# A nanobody against a DUF507 domain-containing protein

The target is a DUF507 domain-containing protein from Nitrospirota, and the sequence used may be one domain of it. The site lies in its C-terminal half, on helical segments and an adjoining loop, where hydrophobic side chains sit among polar and charged ones.

Target sequence: MRLAKERVHHMAESVIARLHELGYLEVTGDRKALRDSLEQTMTEELAVEDRLNAEVRRMMQPYERQIEQGQVDYQKMFTMIKQKLVRERGIIL

Starting nanobody: QVQLQESGGGLVQAGGSLRLSCAASGNSFSLFLLGWYRQAPGKEREFVAAIFDDGYSFYADSVKGRFTISRDNAKNTVYLQMNSLKPEDTAVYYCASILTGYWGQGTQVTVSS

All structures and changes in binding are computed, with no measurement to confirm them. Numbering runs sequentially along each chain, without an antibody scheme. Every mutation is in the binder, and each design is compared with the template, the best design so far.

## The three loops and the helical face

The first design combines Ser28→Ala and Phe32→Lys in CDR1. Ser28 hydrogen-bonds to target Lys84, while Phe32 rests against target Met80, Ile81 and Lys84. Predicted binding is sharply reduced, and no reliable pose emerges. Alanine lacks the hydroxyl, and lysine would bring a positive charge to a hydrophobic patch beside Lys84. Either could be responsible.

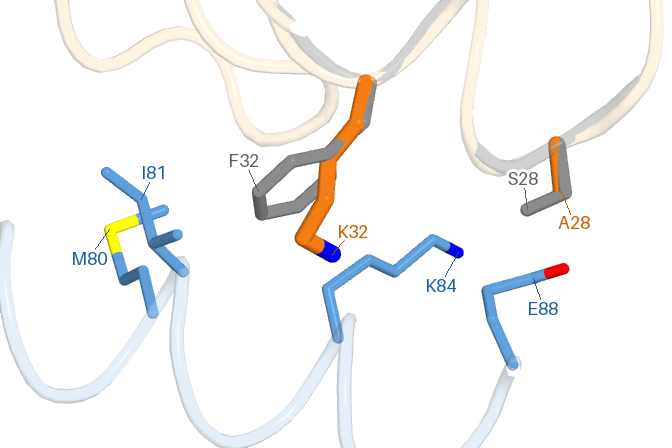
Phe32→Lys and Ser28→Ala, laid onto the template's pose near target Met80, Ile81, Lys84 and Glu88, with old side chains gray, new ones orange and target residues blue. Here and below, any dashes link polar atoms that lie close in one sampled model; only those that persist from model to model count as bonds in the text.

Next come Leu34→Met in CDR1 and Tyr59→Lys in CDR2. Leu34 has no lasting contact with the target, and Tyr59 hydrogen-bonds through its backbone to target Gln71. The design comes out ahead in the prediction and becomes the template. The mutated positions behave as before, but binder Tyr56 gains target Val72 and binder Phe58 gains target Gln66. CDR2 may be settling more closely, though neither mutation can be credited alone.

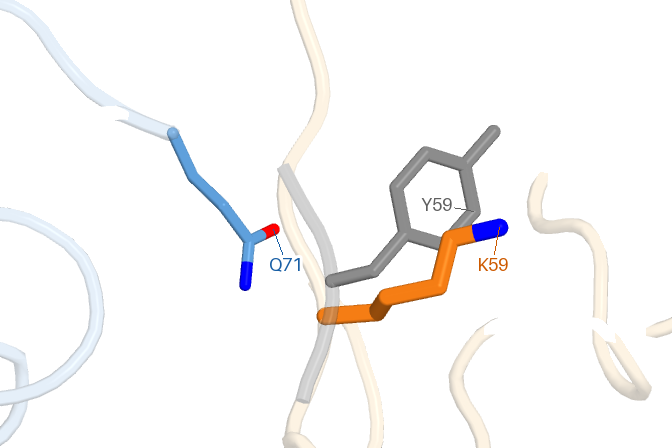
Tyr59→Lys beside target Gln71.

In CDR3, Ile98→Leu is paired with Leu99→Phe. Ile98 lies against target Tyr63, and Leu99 only grazes target Met59 and Ile81. Predicted affinity is higher, so both mutations are kept. Leu98 adds a backbone hydrogen bond to Tyr63, and Phe99 packs against target Met59, Tyr63, Met77 and Ile81, plausibly filling space that leucine left empty. Binder Asp53 also gains a salt bridge to target Lys84, and Ser28 a hydrogen bond to target Glu88, while framework Tyr37 and Phe47 lose Tyr63.

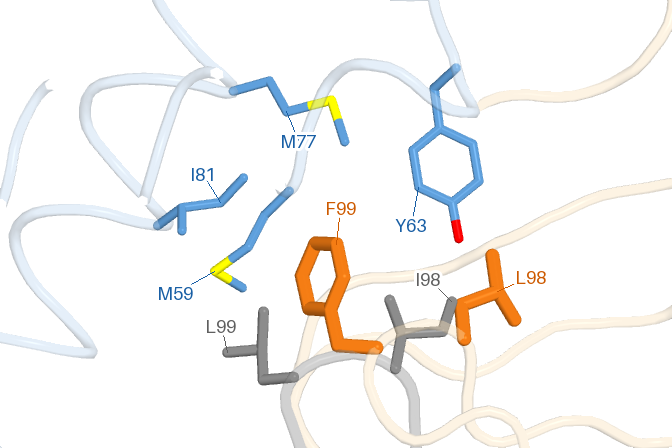
Leu99→Phe and Ile98→Leu among target Met59, Tyr63, Met77 and Ile81.

Phe29→Tyr and Asp53→Asn alter a CDR1 ring lying on target Met59 and Leu85, and the CDR2 carboxylate paired with target Lys84. The design falls far behind in the prediction, without a dependable pose. Asparagine has roughly the shape of aspartate but no charge, so the salt bridge is a likely casualty. This pair alone cannot exclude an effect of the tyrosine.

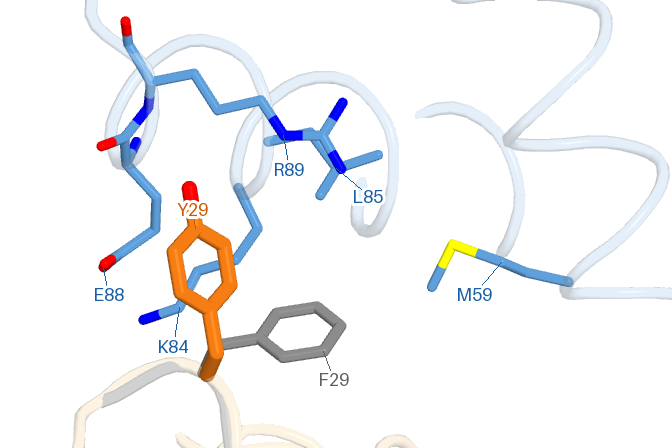
Phe29→Tyr, laid onto the template's pose near target Met59, Lys84, Leu85 and Glu88.

Leu98→Gly removes a side chain that touches target Tyr63, at a position whose backbone also hydrogen-bonds to it. Predicted binding is improved, and this design becomes the template. The hydrogen bond survives, and binder Leu33 and Phe58 now pack against Tyr63. The useful part of position 98 appears to be its backbone, and glycine may give the neighbours room to approach.

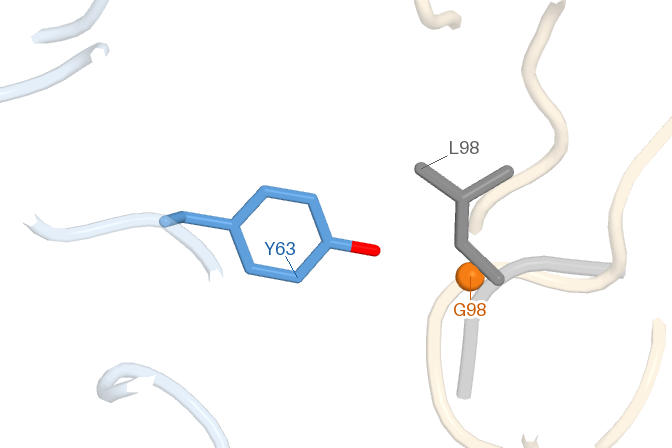
Leu98→Gly beside target Tyr63.

## The aromatic side chains of CDR1 and CDR2

Phe29→Leu shrinks the residue that now covers target Met59, Lys84 and Leu85. Predicted binding is essentially unchanged, and the template stays. Leu29 retains only Leu85, which suggests that the ring's other contacts add little.

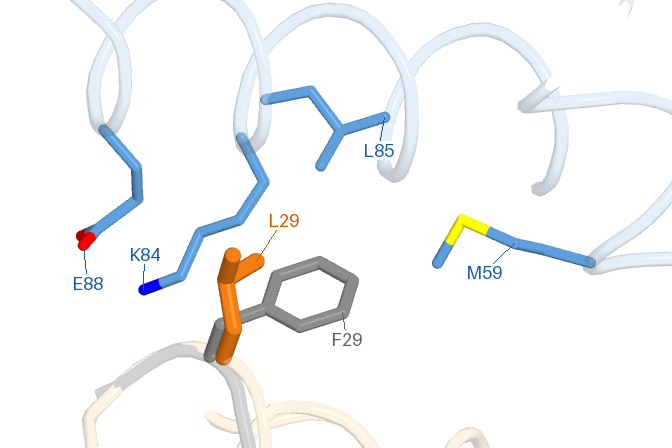
Phe29→Leu near target Met59, Lys84, Leu85 and Glu88.

Another design joins Tyr56→Arg with Gly98→Pro. Tyr56 lies across target Val72, Lys76 and Met80, and Gly98 makes the backbone hydrogen bond to target Tyr63. Here predicted affinity is lower. Arg56 touches only Lys76, placing like charges together. Pro98 loses the hydrogen bond, and binder Phe99 slips off target Tyr63 and Met77. Both charge repulsion and a stiffened CDR3 backbone are plausible causes.

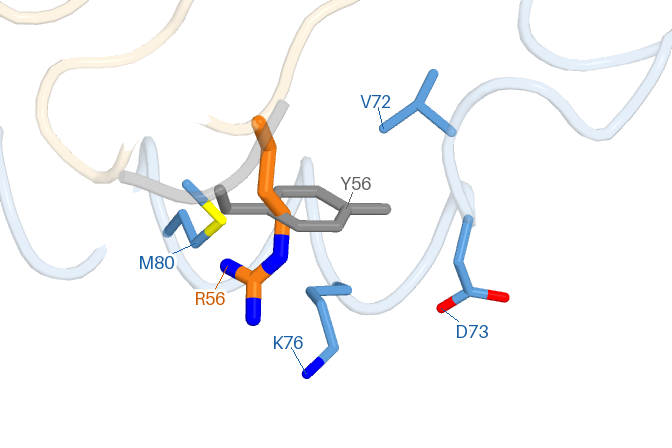
Tyr56→Arg near target Val72, Asp73, Lys76 and Met80.

Ser28→Pro is tried with Phe58→Leu. The serine hydrogen-bonds to target Lys84 and Glu88, and the phenylalanine contacts target Tyr63, Gln66 and Val72. The prediction puts this design far behind. Pro28 merely brushes Glu88, whereas Leu58 keeps the same partners as the ring. Proline may distort CDR1, or leucine may cover its patch less fully, but the contacts do not settle which.

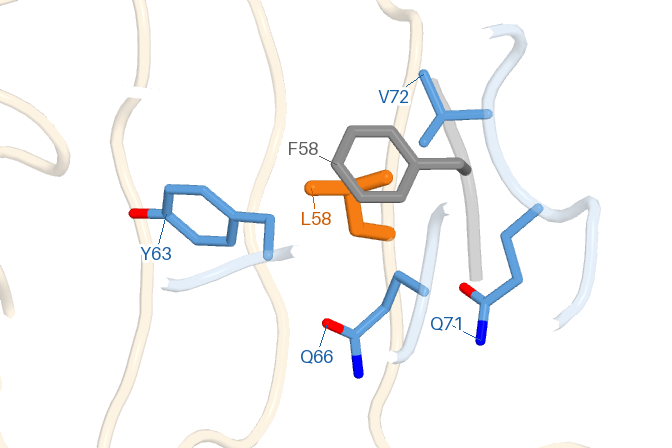
Phe58→Leu near target Tyr63, Gln66, Gln71 and Val72.

Phe32→Tyr and Leu33→Ile change neighbours in CDR1, the first resting on target Met80, Ile81 and Lys84, the second on target Tyr63. Predicted binding is reduced. Tyr32 trades packing on Met80 for a hydrogen bond to its backbone, Ile33 still touches Tyr63, and binder Phe99 loses target Tyr63 and Met77. The new hydrogen bond apparently does not make up for the lost hydrophobic contact.

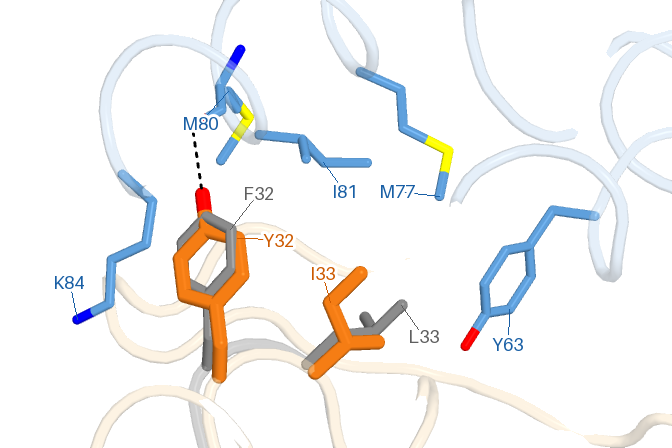
Phe32→Tyr and Leu33→Ile near target Tyr63, Met77, Met80, Ile81 and Lys84.

Phe29→Trp enlarges the ring on target Met59, Lys84 and Leu85, while Asp54→Met replaces a CDR2 residue that scarcely reaches target Met80. The design comes out level in the prediction and is not adopted. Trp29 keeps the same partners, and Met54 packs against Met80. Extra bulk at these positions seems to be accommodated without reward.

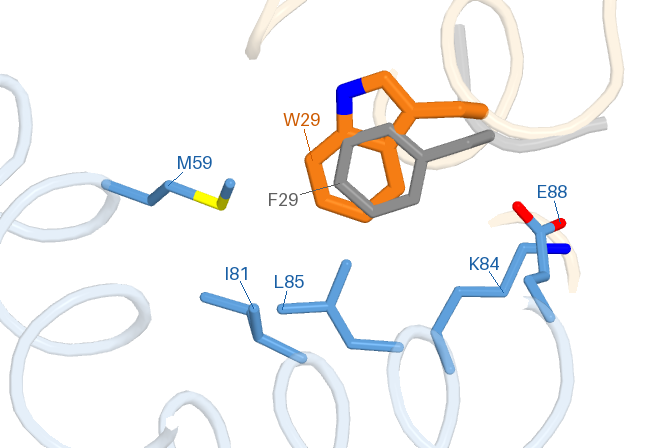
Phe29→Trp near target Met59, Ile81, Lys84, Leu85 and Glu88.

Phe32→Gln and Tyr56→Gln put amides in place of the ring on target Met80, Ile81 and Lys84 and the ring on target Val72, Lys76 and Met80. Predicted affinity is much lower. Gln32 hydrogen-bonds to the Met80 backbone and touches Lys84 but loses Ile81, and Gln56 makes only a hydrogen bond to Lys76. Neither packs against Met80, so polar contacts again look like a poor exchange for covering this surface.

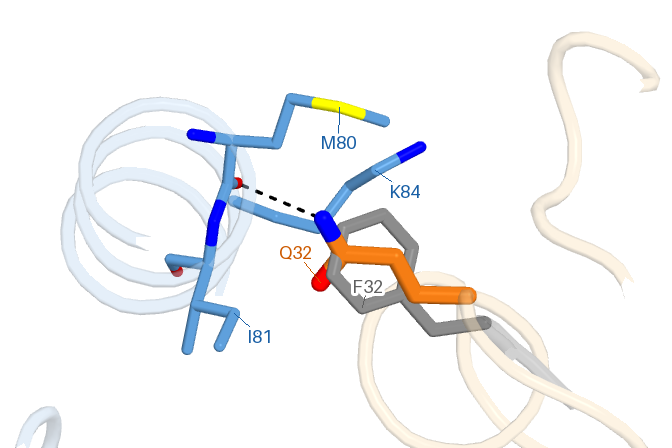
Phe32→Gln near target Met80, Ile81 and Lys84.

The same two rings, which flank target Met80, turn aliphatic in Phe32→Leu and Tyr56→Ile. This design comes out behind in the prediction. Leu32 keeps target Met80, Ile81 and Lys84, but Ile56 reaches only target Lys76, and binder Ser28 loses its bond to target Glu88. The loss is smaller than with the glutamines, suggesting that hydrophobicity helps but that at least one position also needs a ring's breadth.

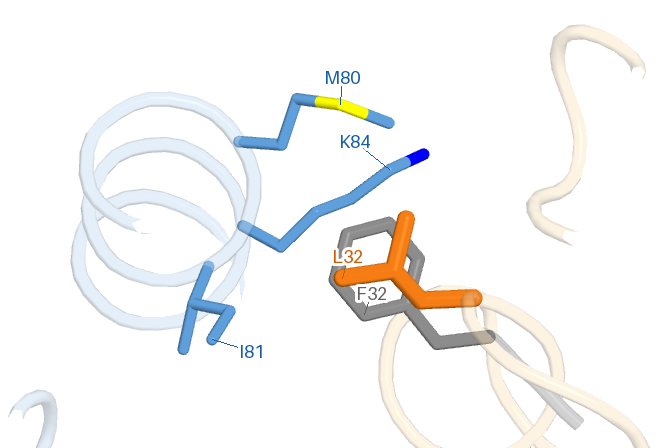
Phe32→Leu near target Met80, Ile81 and Lys84.

## The rim of the interface and CDR3

Ser28→Thr adds a methyl group to the residue bonded to target Lys84 and Glu88, and Asp54→Asn neutralizes the one at the fringe of target Met80. Predicted binding holds about steady, leaving the template in place. Thr28 loses the hydrogen bonds and only skims Lys84, while Asn54 stays marginal. The serine's bonds therefore seem dispensable, which points toward Lys32 as the larger problem in the first design.

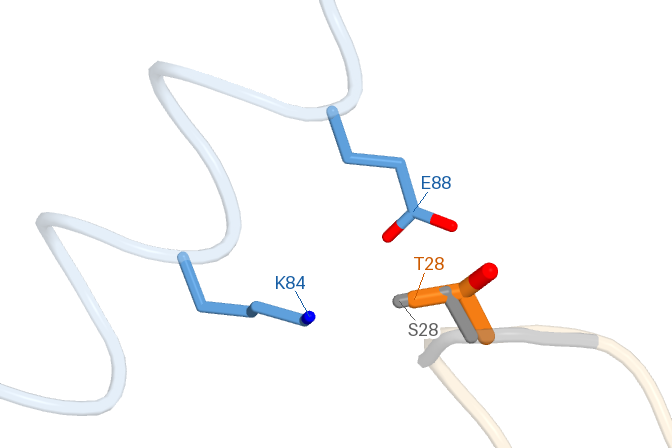
Ser28→Thr near target Lys84 and Glu88.

Phe29→Tyr now appears alone, adding a hydroxyl to the ring on target Met59, Lys84 and Leu85. There is no appreciable change in predicted affinity. Like leucine, Tyr29 contacts only Leu85. Its tolerance here implicates Asp53→Asn in the earlier paired loss, although that template differed at position 98.

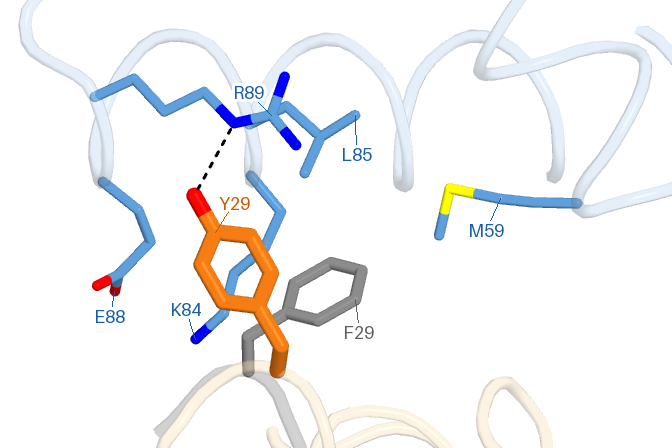
Phe29→Tyr near target Met59, Lys84, Leu85, Glu88 and Arg89.

Phe29→Asn and Tyr56→Asp substitute small polar residues for the rings on target Met59, Lys84 and Leu85 and on target Val72, Lys76 and Met80. Predicted binding drops steeply, and the binder finds no well-defined pose. Both positions give up hydrophobic surface, and Asp56 could also be repelled by nearby target Asp73. Their separate effects are unknown.

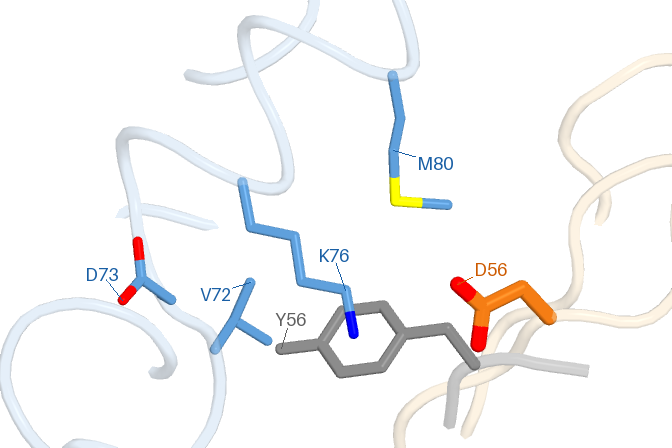
Tyr56→Asp near target Val72, Asp73, Lys76 and Met80.

Asp54→Glu lengthens the side chain just in reach of target Met80, and Phe99→Tyr modifies the ring set among target Met59, Tyr63, Met77 and Ile81. The design lands well behind in the prediction, by a large margin. Glu54 packs against Met80, while Tyr99 loses Tyr63 and Met77. Since position 54 has accepted other residues, the likelier cause is a hydroxyl that fits poorly in this hydrophobic hollow.

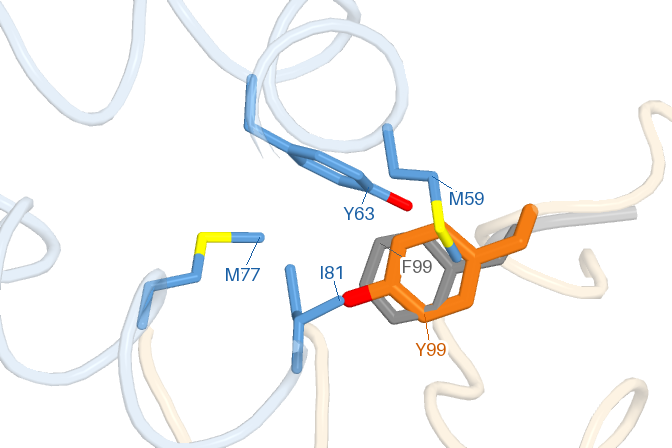
Phe99→Tyr among target Met59, Tyr63, Met77 and Ile81.

Lys59→Leu removes the charge from a binder residue that now makes only glancing contact with target Gln71. Predicted binding is unchanged, and the mutation is not kept. Leu59 is equally peripheral, so the lysine's charge probably contributes little.

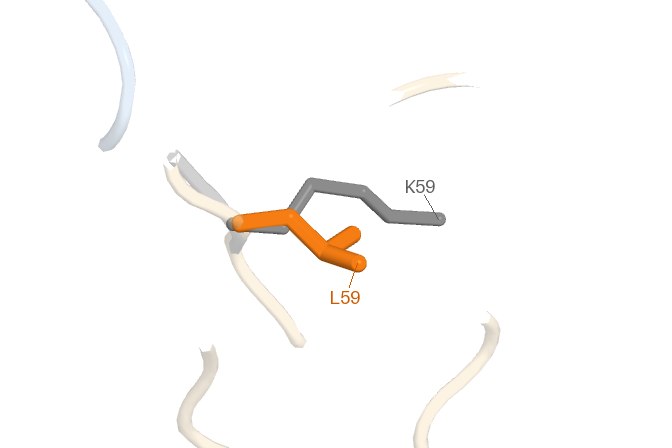
Lys59→Leu, with no target residue close enough to be drawn.

Asp53→Thr and Gly98→Leu replace the salt-bridge partner of target Lys84 and the glycine bonded to target Tyr63. Predicted affinity is far lower. The binder adopts a different pose, with Thr53 making no stable contact and Leu98 lying on target Val72 and Met77. Leucine at 98 was compatible with the earlier pose, so the missing salt bridge is the stronger suspect for the shift.

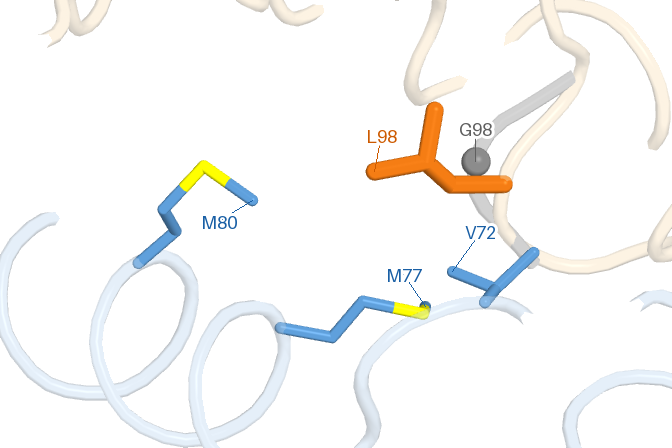
Gly98→Leu near target Val72, Met77 and Met80, with the old binder laid onto the new pose.

Lys59→Gly accompanies Phe99→Tyr, changing the residue at the edge of target Gln71 and the ring among target Met59, Tyr63, Met77 and Ile81. Predicted binding is greatly reduced. Gly59 remains peripheral, and Tyr99 again loses Tyr63 and Met77. The same loss alongside two different mutations points to the tyrosine, though it is never tested alone.

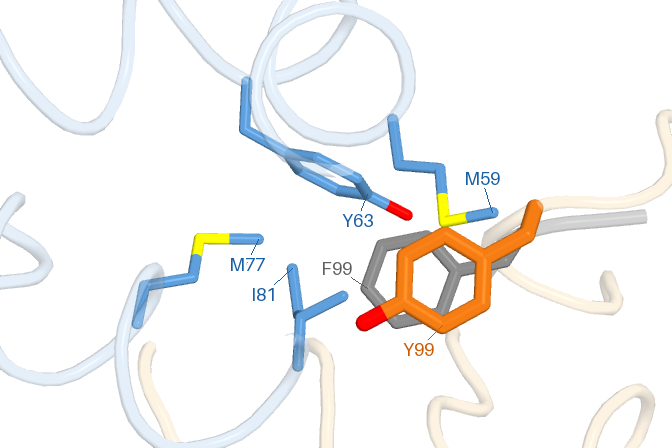
Phe99→Tyr, from the design with Lys59→Gly, among target Met59, Tyr63, Met77 and Ile81.

## The interface as a whole

The best design is the template established by Leu98→Gly. Relative to the start it carries Leu34→Met, Tyr59→Lys, Ile98→Gly and Leu99→Phe. It comes out far ahead of the starting nanobody in the prediction, and its modelled interface is moderately confident.

Final sequence: QVQLQESGGGLVQAGGSLRLSCAASGNSFSLFLMGWYRQAPGKEREFVAAIFDDGYSFKADSVKGRFTISRDNAKNTVYLQMNSLKPEDTAVYYCASGFTGYWGQGTQVTVSS

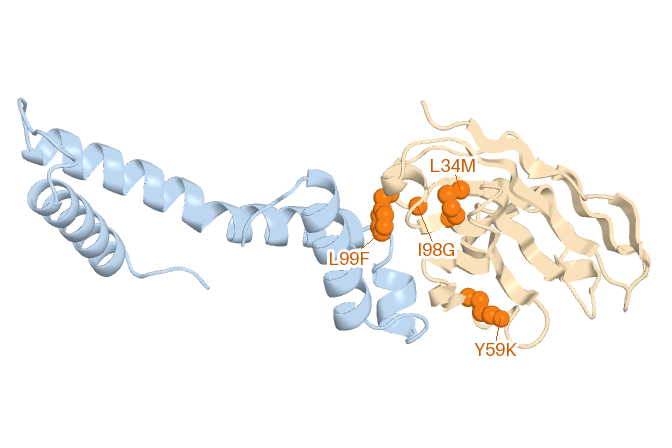
The final complex, with the target pale blue, the binder pale orange and side chains that differ from the start as orange spheres.

The predictions favor broad hydrophobic coverage of the target's helical face: binder Phe99 among target Met59, Tyr63, Met77 and Ile81, Phe32 on Met80, Ile81 and Lys84, and Tyr56 across Val72, Lys76 and Met80. Binder Phe58 extends this coverage to target Tyr63 and Gln66, and the untested Phe52 lies on target Met77 and Met80. They also favor aspartate at binder position 53, facing target Lys84, and glycine at 98, whose backbone bonds to target Tyr63. Binder position 29 accepts leucine or other aromatics, 28 accepts threonine, and 54 and 59 allow some variety.

The changes to avoid, inferred mostly from paired mutations, are polar or charged replacements for the rings at binder positions 32 and 56, a hydroxyl on the ring at 99, loss of the negative charge at 53, and proline at 28 or 98.